# Side-chain changes in an antibody Fv modelled against a DUF3126 protein

## Starting design

The starting design is an antibody Fv that sits across strands, loops and a helical segment of a DUF3126 domain-containing protein from Hyphomicrobiales. Structures and binding outcomes alike come from a model's prediction of each variant's interface, not from measurement.

Target: MTSEELTKLTRFFQRTFENTSLAVKPRPRIADSAELYAGEEFLGIVTRIEDEGEVSYDLSMSILDFDLEED

Starting Fv: VH: QVQLVQSGAEVKKPGASVKLSCKASGFTFKRSIISWVRQAPGQGLEWMGEIIVYEGNTNYAQKFQGRVTITADTSTSTAYMELSSLRSEDTAVYYCARAPLPIDDDPLSGNYHPINSWGQGTLVTVSS VL: DIQMTQSPSSLSASVGDKVTITCHASQGIEDALAWYQQKPGKAPKPLIYAADTLESGVPSRFSGGGSGADYTLTISSLQPEDFATYYCQQYYGLRLTFGQGTKVEIK

Numbering is sequential along each chain, and antibody residues are marked heavy or light. Heavy K30, R31 and Y54 gather around target F66 and its neighbours. CDR-H3 crosses the strands at target Y37, F42 and I45, while heavy T28, R98 and N116 form hydrogen bonds in the acidic patch of target E40 and E41. Light E30 and Y92 meet target R29 in a loop.

## Light D31→N

Light D31→N leaves predicted affinity about the same as in the starting design. Both side chains only graze target P28 from CDR-L1, so the negative charge appears to matter little. The change is not kept.

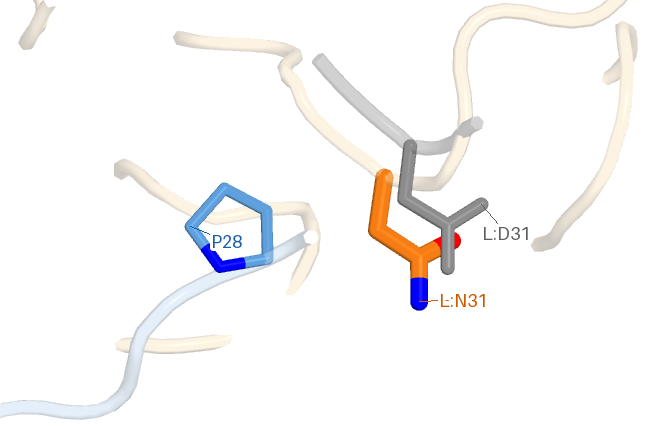
Light D31→N beside target P28, with the old side chain gray, the new one orange and target residues blue. Each close-up shows one of several predicted models, with close polar atoms joined by dashes; the description keeps to bonds found in a majority of the models.

## Heavy Y54→H, R98→P and N116→M

The mutant combining heavy Y54→H, R98→P and N116→M underperforms in silico and is dropped. In the running best, heavy Y54 lies against target L64 and F66, while heavy R98 and N116 hydrogen-bond to target E40, the former through the target's backbone. The mutant cannot be placed reliably. Proline and methionine lack side-chain hydrogen-bond donors, which may contribute to the loss.

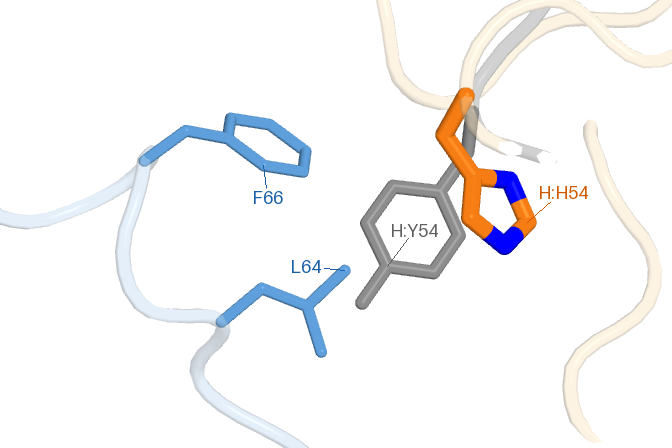
Heavy Y54→H, superimposed on the earlier design's pose, with target L64 and F66.

## Heavy R31→V, D104→R and S109→K

Predicted affinity is lower with heavy R31→V, D104→R and S109→K, and the starting design stands. Heavy R31 ordinarily forms a salt bridge with target D67, as heavy D104 does with target R27, which heavy S109 also brushes. The new contacts are uncertain, but removing those charge pairs and putting positive side chains near an arginine are both plausible costs.

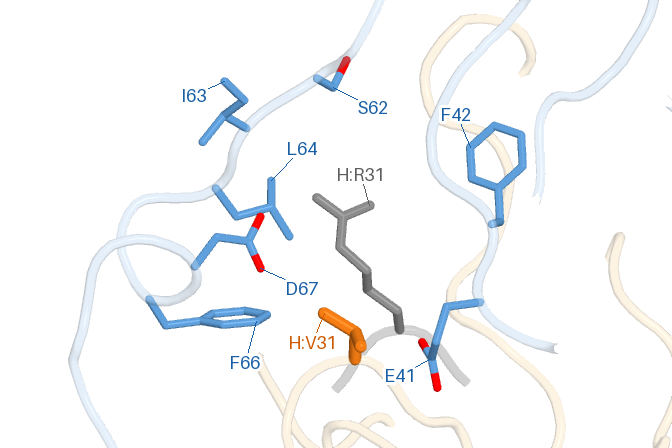
Heavy R31→V with target E41, F42, S62, I63, L64, F66 and D67.

## Heavy F27→G and Y54→D, light Y92→F

The calculation disfavors heavy F27→G and Y54→D together with light Y92→F, so none is kept. Beforehand, heavy F27 skims target E41, heavy Y54 covers target L64 and F66, and light Y92 rests on target R29. No dependable pose emerges afterwards. Aspartate probably suits the hydrophobic patch poorly, and glycine may loosen CDR-H1, but the effects cannot be separated.

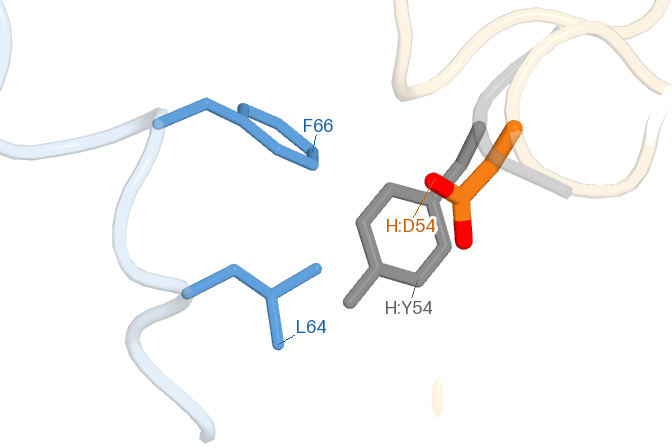
Heavy Y54→D with target L64 and F66.

## Heavy K30→Y, light A50→L

With heavy K30→Y and light A50→L, the mutant is predicted to bind about as well as the running best and does not replace it. The tyrosine keeps the lysine's contact with target F66, reaches target L64 and hydrogen-bonds to target D67. The leucine turns a glancing approach to target P28 into packing against target P26 and P28. Losses elsewhere may cancel these gains: heavy R31 and Y54 leave target F66, and light T53 leaves target P26.

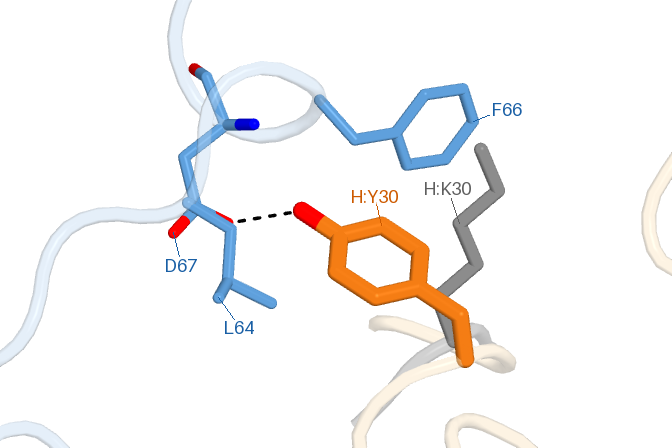
Heavy K30→Y with target L64, F66 and D67.

## Heavy L108→R and N111→Y, light T53→A

Heavy L108→R and N111→Y with light T53→A improve the modelled interface, and this mutant becomes the running best. Heavy R108 settles against target I30, whereas the leucine has no lasting contact. Heavy 111 makes no steady contact in either form, and light 53 stays on target P26. The long, positive arginine may suit a loop that also carries target D32, although no mutant tests it alone.

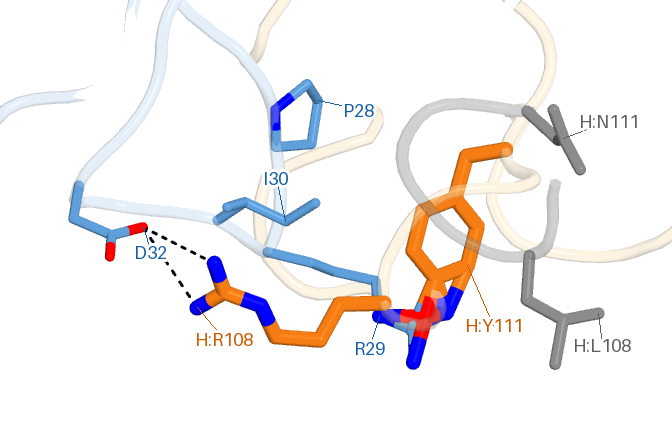
Heavy N111→Y and L108→R with target P28, R29, I30 and D32.

## Light D31→E

Light D31→E makes no appreciable difference in silico and is set aside. The longer acid still only brushes target P28, so its extra reach apparently finds no partner.

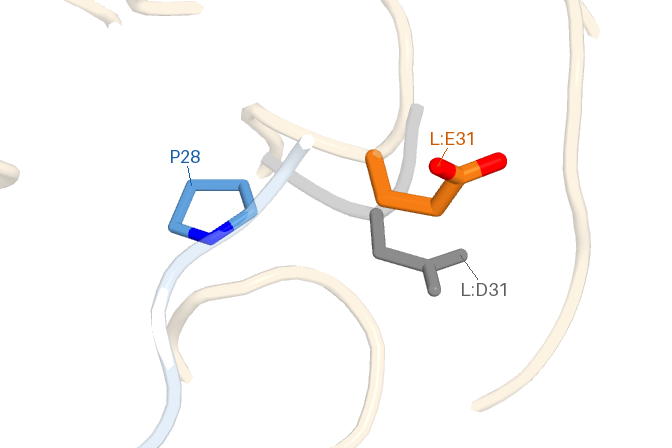
Light D31→E with target P28.

## Heavy R31→Q, light A32→H

The mutant carrying heavy R31→Q and light A32→H is predicted to bind far worse and is discarded. In the running best, heavy R31 hydrogen-bonds to the backbone of target S62, leans on target F66 and pairs with target D67, while light A32 sits against target P28. The mutant's placement is unresolved. Glutamine cannot supply the salt bridge and histidine may crowd the proline, so either change could be responsible.

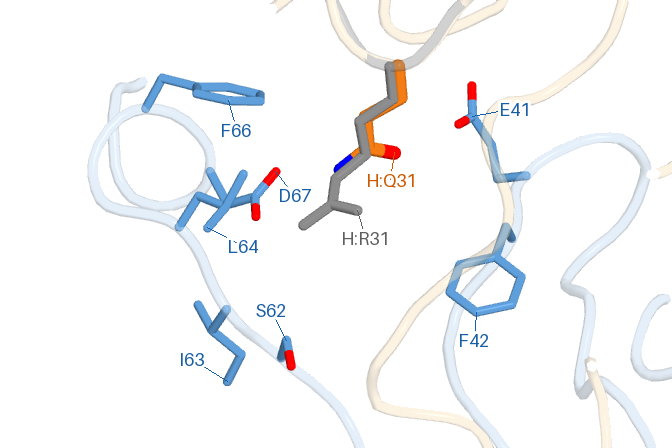
Heavy R31→Q, superimposed on the earlier design's pose, with target E41, F42, S62, I63, L64, F66 and D67.

## Heavy Y54→I and H113→L

With heavy Y54→I and H113→L, the modelled interface deteriorates, and the running best is retained. The changes remove the aromatic ring over target L64 and F66 and a histidine that hydrogen-bonds to target E35 and Y37. Leucine cannot make those side-chain bonds, and isoleucine may cover the patch less well, though there is no trustworthy pose to confirm either explanation.

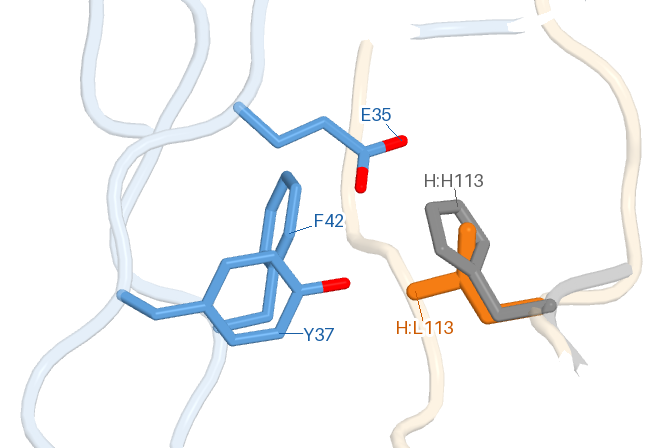
Heavy H113→L with target E35, Y37 and F42.

## Heavy K30→L, light Y49→T

Heavy K30→L with light Y49→T is roughly neutral in the calculation and is not adopted. Leucine touches target F66 as lysine does, suggesting that this contact needs no charge. Light 49, in the framework, loses its packing against target K25 and P26, while heavy N116 gains packing against target E40.

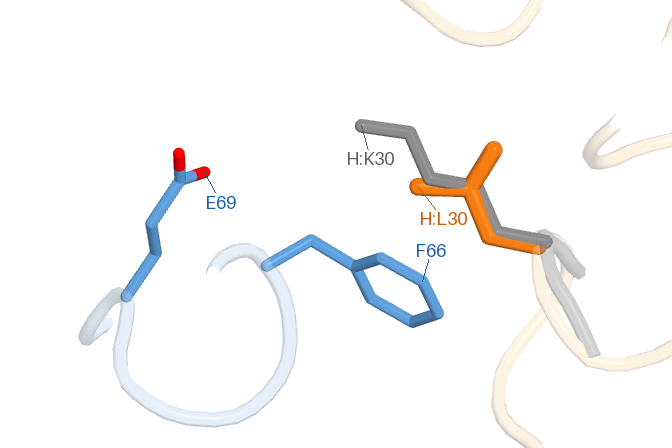
Heavy K30→L with target F66 and E69.

## Heavy F27→I

After heavy F27→I, predicted affinity is essentially unchanged, and the phenylalanine stays. Isoleucine lies against target E41, which the ring only skims. Elsewhere, heavy R108 gains a backbone hydrogen bond to target R29 and light A53 slips off target P26, shifts that may balance.

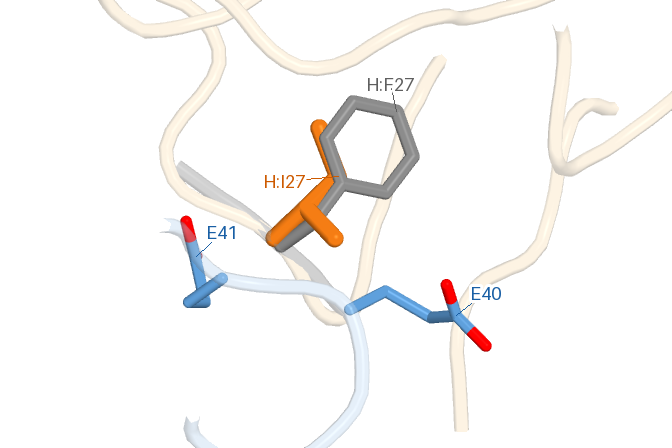
Heavy F27→I with target E40 and E41.

## Light E30→D

Light E30→D performs on a par with the running best in silico and is not carried forward. The shorter acid remains against target R29 but loses the salt bridge, which suggests that this charge pair contributes little.

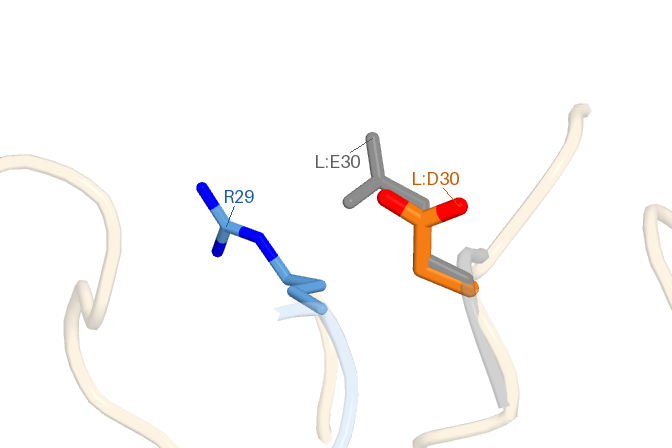
Light E30→D with target R29.

## Heavy P102→V

Heavy P102→V outperforms the running best by a wide margin in silico and takes its place. Valine keeps the proline's contact with target F42 and adds target E35. Farther away, heavy R108 gains a backbone hydrogen bond to target R29, and light D31 closes onto target P28. The gain belongs to this change alone. A branched side chain may fit the strands better, and release from proline's backbone constraint may let CDR-H3 settle.

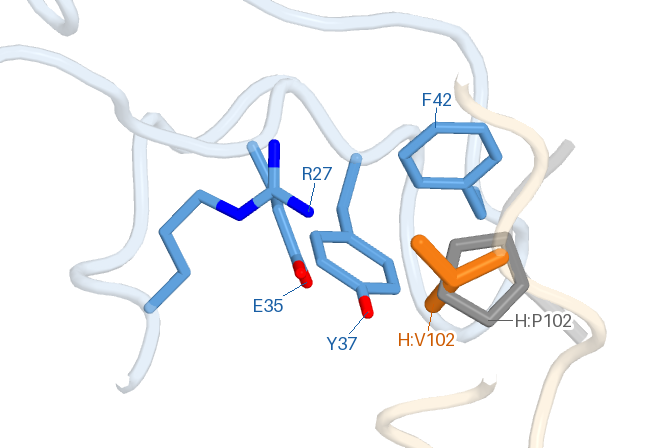
Heavy P102→V with target R27, E35, Y37 and F42.

## Heavy S109→A, light D31→N

The pairing of heavy S109→A and light D31→N is favored by the calculation and becomes the running best. Alanine gives up the serine's hydrogen bond to target R27 and only grazes target R27, R29 and I30, while light 31 eases away from target P28. These contacts do not explain the gain. The earlier neutrality of light D31→N points toward the alanine, but that comparison uses a different background.

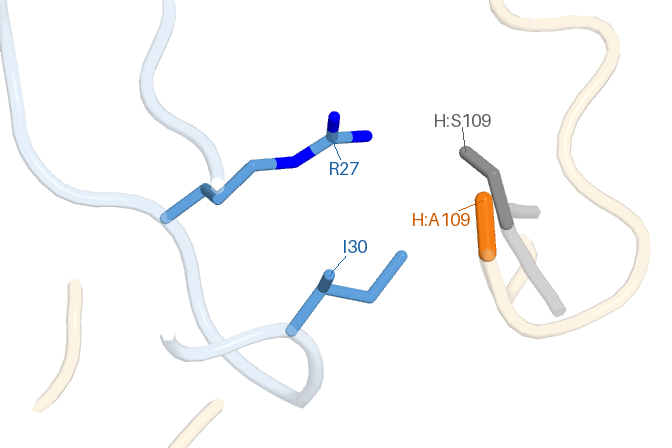
Heavy S109→A with target R27 and I30.

## Heavy V102→P and Y111→N

When heavy V102→P and Y111→N restore the starting residues, predicted affinity is far lower, and neither change is kept. Proline holds target F42 but loses target E35, whereas heavy 111 barely reaches target R29 in either form. Given the large effect of heavy P102→V alone, the returning proline is the likelier cause.

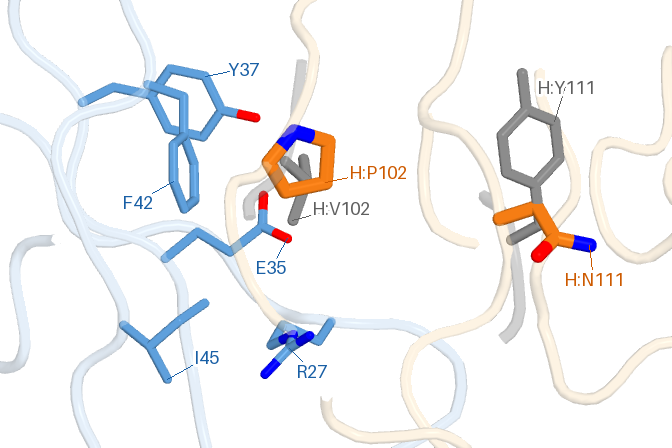
Heavy V102→P and Y111→N with target R27, E35, Y37, F42 and I45.

## Final design

The best design carries heavy P102→V, L108→R, S109→A and N111→Y with light D31→N and T53→A. It is predicted to bind far better than the starting design, and its interface is modelled with moderate confidence.

Final Fv: VH: QVQLVQSGAEVKKPGASVKLSCKASGFTFKRSIISWVRQAPGQGLEWMGEIIVYEGNTNYAQKFQGRVTITADTSTSTAYMELSSLRSEDTAVYYCARAPLVIDDDPRAGYYHPINSWGQGTLVTVSS VL: DIQMTQSPSSLSASVGDKVTITCHASQGIENALAWYQQKPGKAPKPLIYAADALESGVPSRFSGGGSGADYTLTISSLQPEDFATYYCQQYYGLRLTFGQGTKVEIK

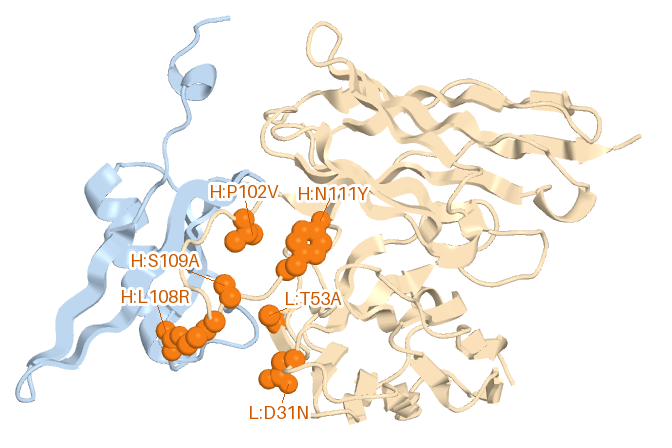
The whole final complex, with the target pale blue, the binder pale orange and side chains that differ from the start as orange spheres.

## What the predictions favor

The clearest preference is for valine over proline at heavy 102, against target E35 and F42. Around it, the favored design places nonpolar heavy P100 on target Y37 and heavy I103 on target S62 and L64, with aromatic heavy Y54 over target L64 and F66. Complementary charges border this packing: heavy R31, R98 and R108 pair with target D67, E41 and D32, respectively, and heavy D104 pairs with target R27. Polar heavy T28 and N116 serve target E41 and E40, while small light A32 and aromatic heavy Y112 and light Y91 surround target P28.

The predictions argue against stripping the charge from heavy 31, 98 or 104, replacing the tyrosine at heavy 54 or enlarging light 32, although these cautions rest on combined changes. Heavy 30 and light 30, 31 and 49 appear more tolerant. Extra contacts at heavy 27, heavy 30 or light 50 bring no predicted benefit in mutants that lose others, so a new contact is best judged by its effect on the whole interface.